# Design review: a minibinder against a peptidase

The target was a peptidase, or possibly one domain of it, and the binder was a 64-residue miniprotein.

Target sequence: MKRYQVTELFQLAKKVYPMLNNCNITIKETNEFSCIVEGNNTYTVTYTNDLGLKHDYYFNNICSYLQDKFKFKDGVKMVKEFELIFSFLHEVGHIINMNKVVNESVYYSNFKNAVYTSQKQAFKTYREIPTESLADASAIEIMSKCNAEIYSMFNNMSI

Starting binder: MELERFELENVRYLSAHVLDFLFERGGPDEIADIIDLAFEFRRTGDADVSEQLRRKLSEVFRRR

This is the structural model for those sequences.
Amino acid sequence: MKRYQVTELFQLAKKVYPMLNNCNITIKETNEFSCIVEGNNTYTVTYTNDLGLKHDYYFNNICSYLQDKFKFKDGVKMVKEFELIFSFLHEVGHIINMNKVVNESVYYSNFKNAVYTSQKQAFKTYREIPTESLADASAIEIMSKCNAEIYSMFNNMSI
Amino acid sequence: MELERFELENVRYLSAHVLDFLFERGGPDEIADIIDLAFEFRRTGDADVSEQLRRKLSEVFRRR
């Protein structure tokens, strides 16, 4: 993703979730996707073009859903681009859902126990934590509502 | 550079990337301790918990 594309994706996020206009958000290219709380209503969202996750099964479920939604014909290239788009919008999703407090103690207990079972189980239980699943849901909502704009943005890159 | 990016102030969320690095370099007991600190910090916003979390992350990421 180029910086102008990330800026456009963030404008689409603001369209779907106007509350983002009330936040002080800095967007930086780094070596990872993150959401950093800098202070009161102030955040830094980071993105990367070098996504090196080794645990593909949880991305495969999200990417499969997104492929069905966008109906890709050339899935491999667009799947990678959508992983980057989704990963960025997931971090924005943490800001969108920052104050949606849910009792997470059982979910964190399940996640912690899964660490002793396997990496696969740990990543599964990690994504089931409400703060993570809400961020995922917000990313999916933005991509679903703005699929035509996103498809046009990345289809023009392919040209 | 990567060690510095995991010394995040006010980290209330373990990212999938941080977790992936933890599994690469840390043992399960250390990862479980980090999960407990991350949950405590998310619940309370306590600066002492944030400091402990940063120290634990730094210890794991400085290993080779």

The site combined a helical face of the target, from Ser105 to Thr131, with neighbouring strands and loops around Glu32 and Leu53. The binder approached it with an N-terminal loop and two helices. All structures and binding outcomes here came from computation, not experiment.

Each candidate was built on and compared with the best design so far, called the reference.

## 1. Y13I and L19P

Following Y13I and L19P, the complex showed severely impaired predicted binding, with no reliable pose. Binder Tyr13, in the loop, had rested against target His94, Met98 and Thr131, and Leu19, in helix 1, against Phe111, Phe123 and Tyr126. Proline probably disturbed both the helix and this aromatic packing, though losing the tyrosine ring may also have mattered.

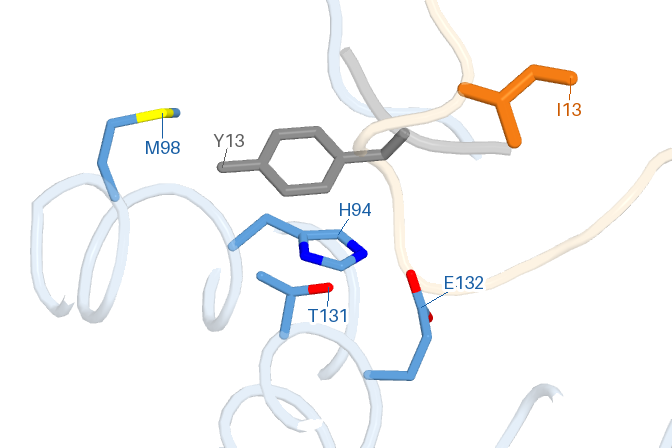
Y13I overlaid on the earlier pose near target His94, Met98 and Thr131, with the old side chain gray, the new one orange and target residues blue. The close-ups each come from a single predicted structure, whose polar contacts are dashed; the discussion ignores those that don't recur across predictions.

## 2. V18A and D36W

With V18A and D36W engineered in, the target was predicted to find the binder a far looser partner, and no pose was trustworthy. Binder Val18, in helix 1, had only grazed target Glu32, whereas Asp36, in helix 2, had formed a salt bridge with Lys112. Replacing that charge with bulky tryptophan was the likelier cause.

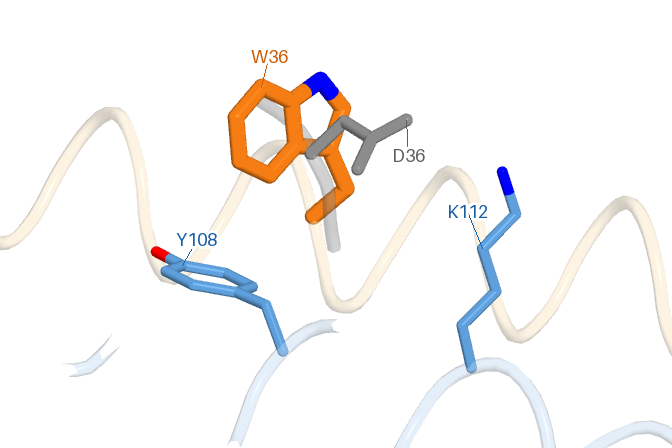
D36W beside target Tyr108 and Lys112.

## 3. R12S and D20G

With R12S and D20G, the binder's modelled hold tightened. In the loop, Ser12 brushed target Val37, where arginine had found no lasting partner. In helix 1, Gly20 kept only the faint Phe123 contact, dropping aspartate's with Lys54 and His55. Binder Leu14 gained packing on target Phe111, while Phe6 lost its packing on Glu32. Smaller side chains may have let the binder settle differently. Both changes entered the reference.

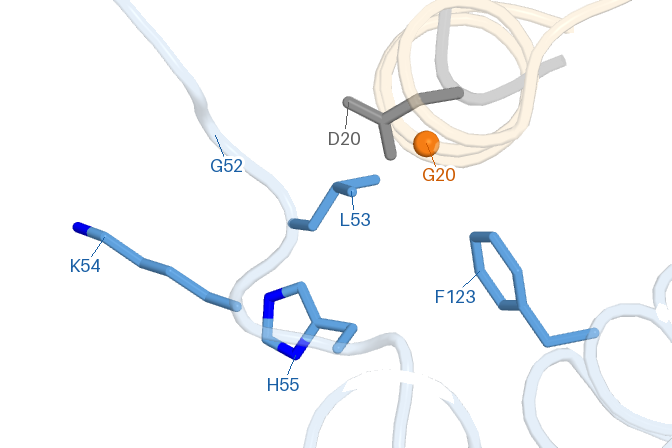
D20G near target Lys54, His55 and Phe123.

## 4. H17Q and F21E

If H17Q and F21E were made, binding would probably be compromised, the calculation indicated. In helix 1, Gln17 lay against target Glu32 as histidine had, and position 21 stayed unengaged. The binder loop gained contacts with target His94 and Glu132, but Leu14 left Phe111, which may have outweighed them.

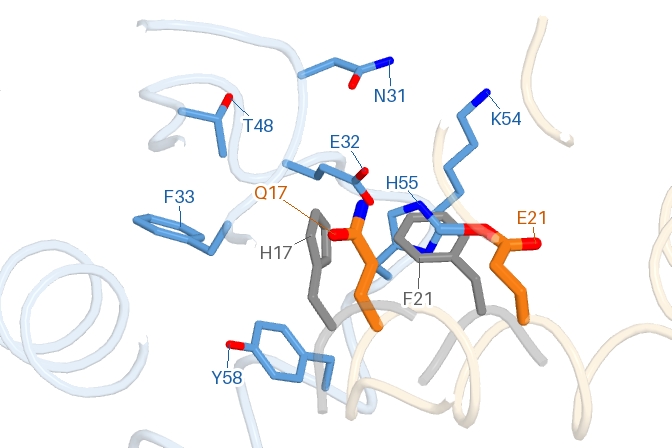
H17Q and F21E with target Glu32, Lys54 and His55.

## 5. V11A and F39Y

In the event of V11A and F39Y, affinity was expected to stay about level. Binder Tyr39, in helix 2, kept phenylalanine's packing on target Glu104, Ser105 and Tyr108 and added hydrogen bonds to the backbone of the first two. Ala11, in the loop, skimmed the target around Cys35. The new contacts brought no net gain, and neither change was kept.

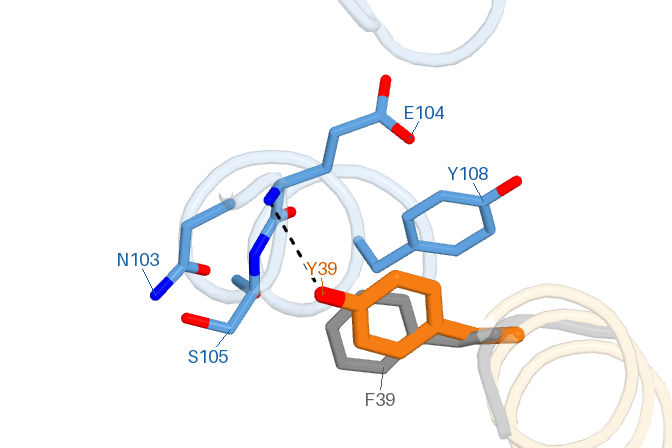
F39Y against target Glu104, Ser105 and Tyr108.

## 6. L14F and A32V

Following L14F and A32V, predicted binding was impaired. Binder Phe14 kept its backbone hydrogen bond to target Tyr126 but lost leucine's packing on Phe111. Val32, in helix 2, added target Val115 to alanine's neighbours, Lys112 and Tyr116. Binder Ala16 lost its backbone bond to Tyr126, and Asp36 and Phe39 lost some packing, suggesting that the extra bulk unsettled a close fit.

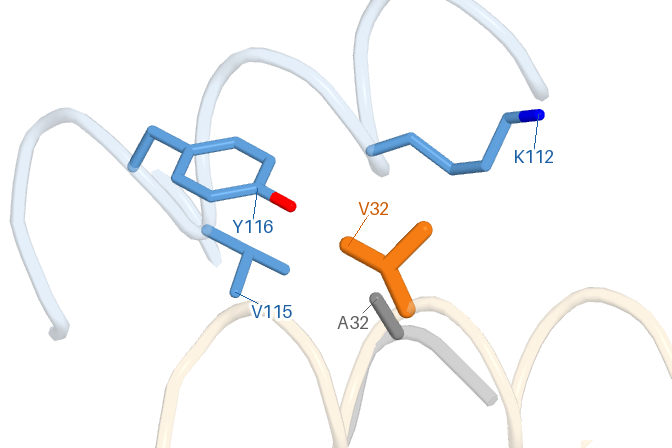
A32V among target Lys112, Val115 and Tyr116.

## 7. R5K and F39K

Engineering in R5K and F39K made a much looser predicted partner, without a dependable pose. Binder Arg5, in the loop, had scarcely reached target Asn31. The greater loss was probably Phe39, since flexible, charged lysine cannot reproduce a flat ring's packing against target Glu104, Ser105 and Tyr108.

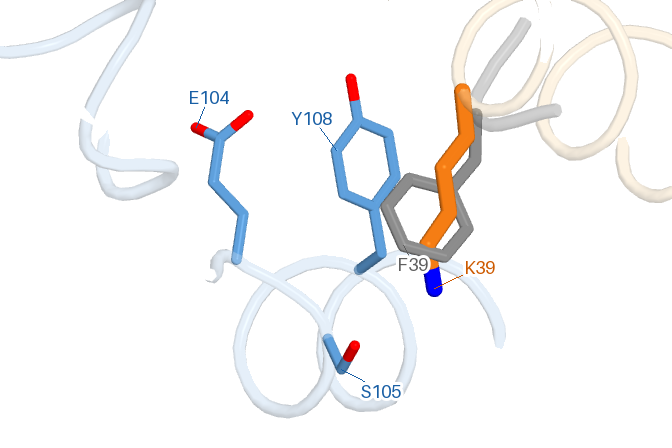
F39K near target Glu104, Ser105 and Tyr108.

## 8. D36S and F39L

With D36S and F39L, the computed hold loosened sharply, and the binder could not be placed with confidence. Helix 2 gave up both the charge that paired with target Lys112 and the ring that met Tyr108. Serine is short and neutral, and leucine lacks an aromatic face, so either could have been responsible.

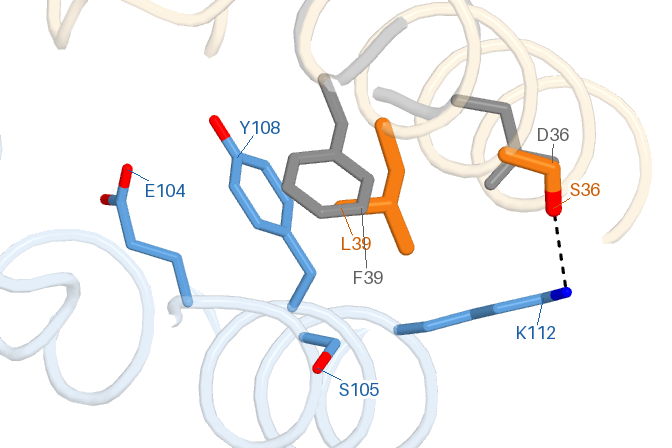
D36S and F39L with target Glu104, Ser105, Tyr108 and Lys112.

## 9. L8E and F23L

Were L8E and F23L made, binding would probably be badly compromised. Binder Glu8, in the loop, lost leucine's marginal contact with target Ser34. In helix 1, Leu23 retained target Gln119 and Ala122 but traded Val115 for Phe123, and the pose shifted. Phenylalanine's larger surface may have been needed to span this patch.

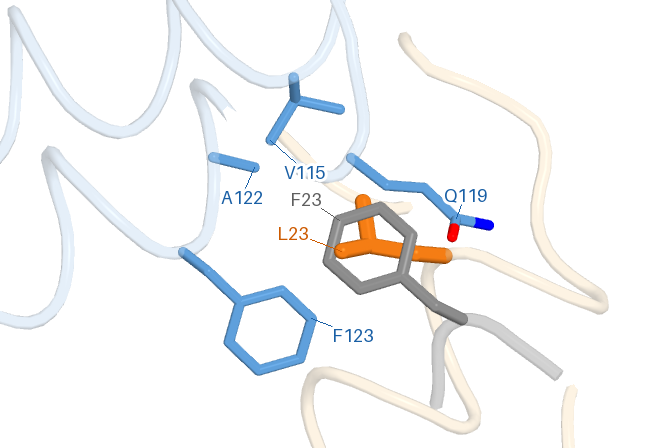
F23L among target Val115, Gln119, Ala122 and Phe123.

## 10. L14R and S15R

In the event of L14R and S15R, affinity was predicted to decrease steeply. In the loop, Arg14 left target Phe111 and hydrogen-bonded to Tyr108. Arg15 packed on target Phe33 and formed a salt bridge with Glu91, residues that serine had only skirted. The pose moved, and despite further new contacts, binder Ala16 lost its backbone bond to Tyr126 and His17 left Glu32. The long, charged side chains apparently found partners at the expense of the original fit.

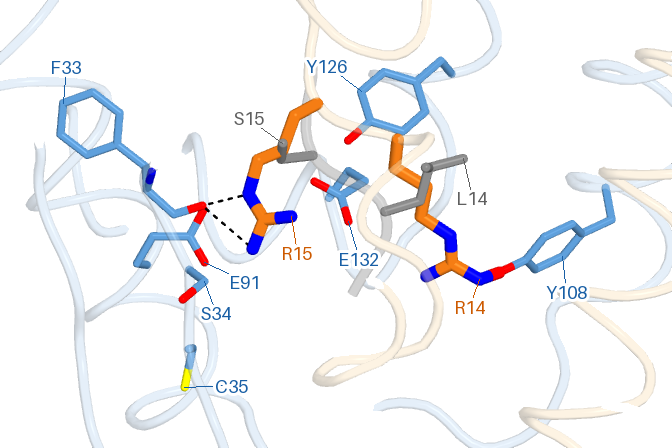
L14R and S15R with target Phe33, Glu91, Tyr108 and Tyr126.

## 11. F6V and A32E

Following F6V and A32E, modelled binding was greatly impaired, and no credible pose emerged. Binder Phe6, in the loop, had been only loosely near target Asn31 and Glu32. Binder Ala32 had sat against target Lys112 and Tyr116, where glutamate probably lacked room despite the lysine's complementary charge.

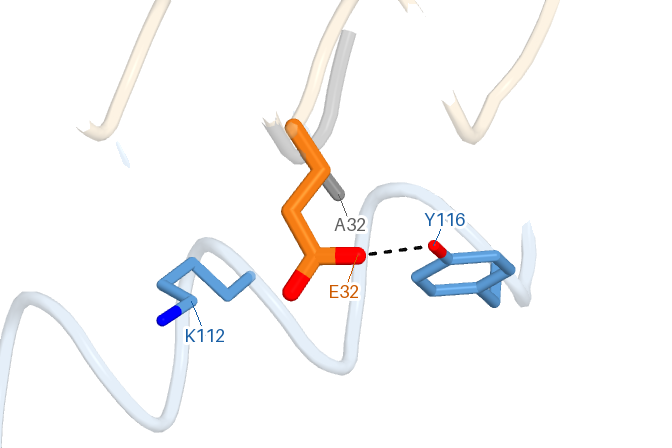
A32E beside target Lys112 and Tyr116.

## 12. F6L and H17P

With F6L and H17P built in, the target was expected to find the binder a far looser partner. Neither new residue made steady contact, so His17's packing on target Glu32 disappeared, and binder Leu14 also left Phe111. Proline near the start of helix 1 may have reshaped the junction with the loop.

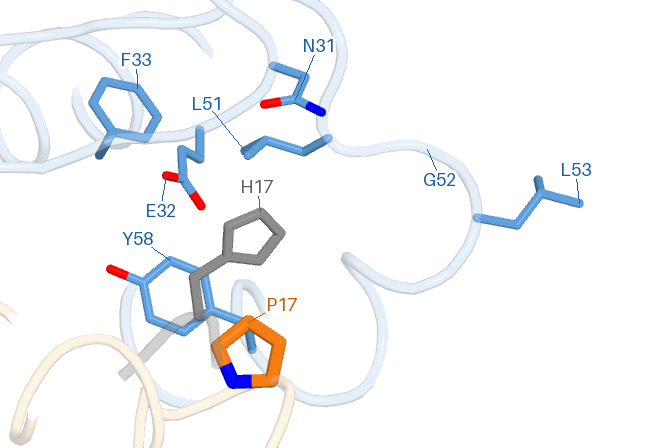
H17P near target Glu32, Phe33 and Leu53.

## 13. H17Q and F39Y

With H17Q and F39Y, the predicted hold tightened. Binder Gln17 kept target Glu32, added packing on Leu51 and hydrogen-bonded to the backbone of Phe33 and Asp50. Tyr39 preserved the ring's packing and bonded to the backbone of target Ser105. Amide and hydroxyl groups suit such exposed backbone. Neither change had helped in its earlier pairing, so the benefit seemed to depend on context. Both joined the reference.

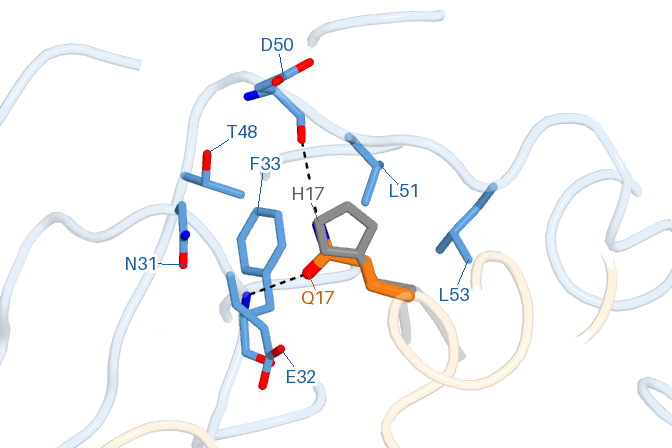
H17Q among target Glu32, Phe33, Asp50 and Leu51.

## 14. E9R and V11A

If E9R and V11A were made, binding would probably be compromised. Neither loop position held steady contact with the target before or after, yet the pose shifted. The contacts did not explain the decline.

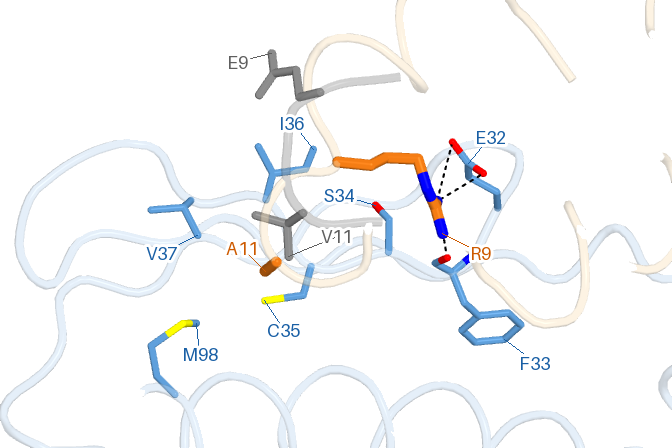
E9R and V11A near target Ser34, Cys35 and Ile36.

## 15. E9I and A32Q

In the event of E9I and A32Q, affinity was computed to fall sharply, leaving no convincing pose. Binder Glu9 had no regular partner, so suspicion fell on glutamine crowding target Lys112 and Tyr116. Every larger residue tried at binder position 32 had accompanied a decline, although never as a lone change.

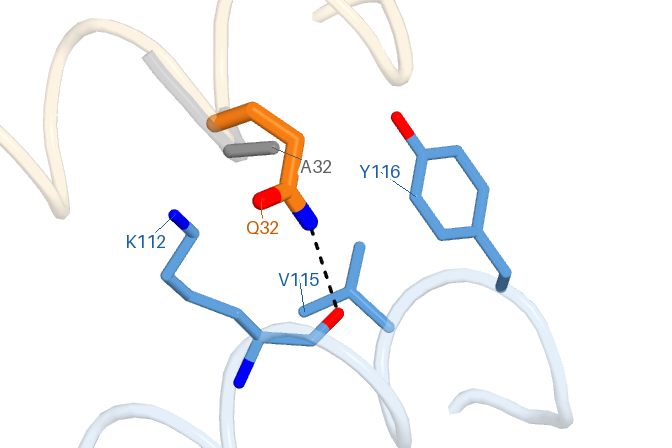
A32Q beside target Lys112, Val115 and Tyr116.

## 16. Q17R and D36P

Following Q17R and D36P, predicted binding was heavily impaired. Binder Arg17 exchanged glutamine's contacts for the backbone of target Asn31 and packing on Leu53. Pro36 lost the Lys112 salt bridge and probably distorted helix 2, where Ile35 left target Tyr108 and Arg42 lost its salt bridge with Glu104. The Ala16 backbone bond to target Tyr126 also broke.

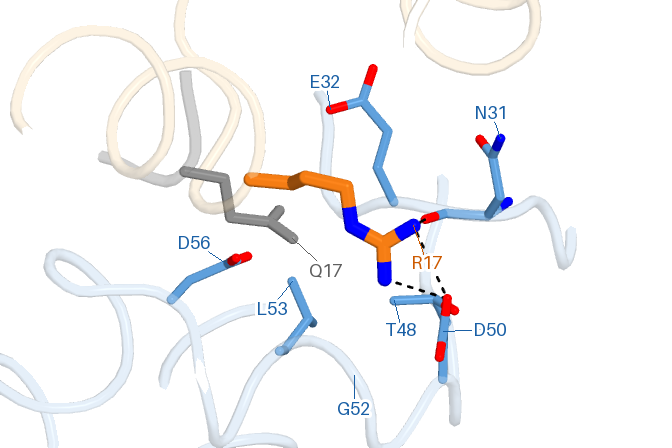
Q17R near target Asn31, Glu32, Asp50 and Leu53.

## 17. E2L and S15H

Engineering in E2L and S15H gave the target a looser partner in the model. Binder Leu2 lost the backbone hydrogen bond that Glu2 had made to target Asn31. His15 gained a backbone bond to target Tyr126, which serine had only grazed, while Ala16 lost its own, suggesting an unhelpful rearrangement where the loop enters helix 1.

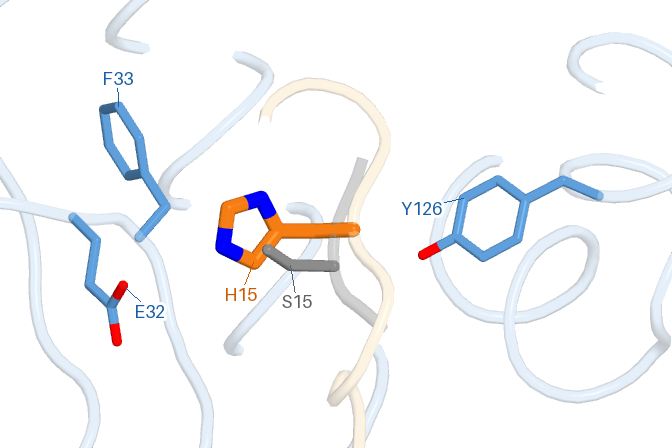
S15H with target Glu32, Phe33 and Tyr126.

## 18. E4D and I35V

With E4D and I35V, the expected hold loosened. Binder position 4, in the loop, remained unengaged. In helix 2, Val35 kept target Phe111 and Lys112 but no longer reached Tyr108, so the missing methyl group plausibly left a gap.

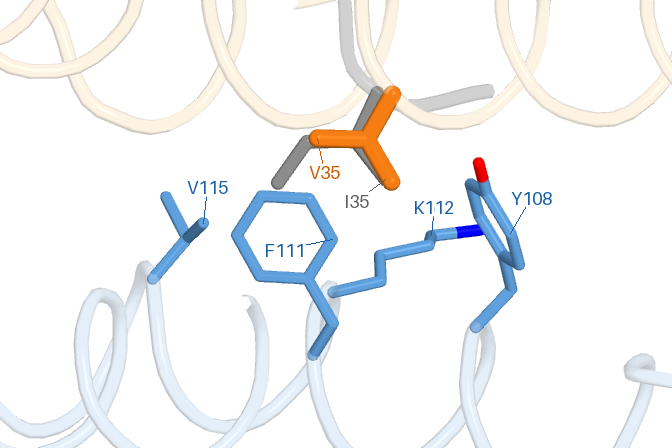
I35V against target Tyr108, Phe111 and Lys112.

## The final design and what the target favors

Candidate 13 was the best overall, carrying R12S, D20G, H17Q and F39Y. It had a confidently modelled interface and far better predicted binding than the starting design.

Final binder: MELERFELENVSYLSAQVLGFLFERGGPDEIADIIDLAYEFRRTGDADVSEQLRRKLSEVFRRR

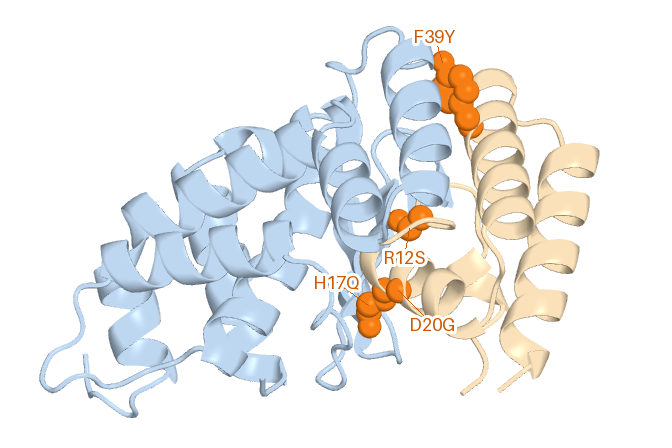
The final complex, with the target pale blue, the binder pale orange and side chains differing from the start as orange spheres.

The predictions favored close hydrophobic packing on the target's helical face: binder Leu14 on Phe111, Leu19 among Phe111, Phe123 and Tyr126, Phe23 reaching Val115, and Ile35 reaching Tyr108. They also favored a small residue at binder position 32 and an aromatic ring at 39.

Polar contacts completed the preferred fit. Binder Asp36 paired with target Lys112 and Arg42 with Glu104, while Gln17 and Tyr39 together bonded to exposed target backbone. The backbone bonds from binder Leu14 and Ala16 to target Tyr126 looked worth preserving, as every modelled loss of the latter accompanied a decline.

The predictions disfavored helical prolines, bulk at binder positions 14, 15 and 32, shorter side chains at 23 and 35, and removal of the charge at 36 or the ring at 39. Because changes always came in pairs, these preferences remained inferences.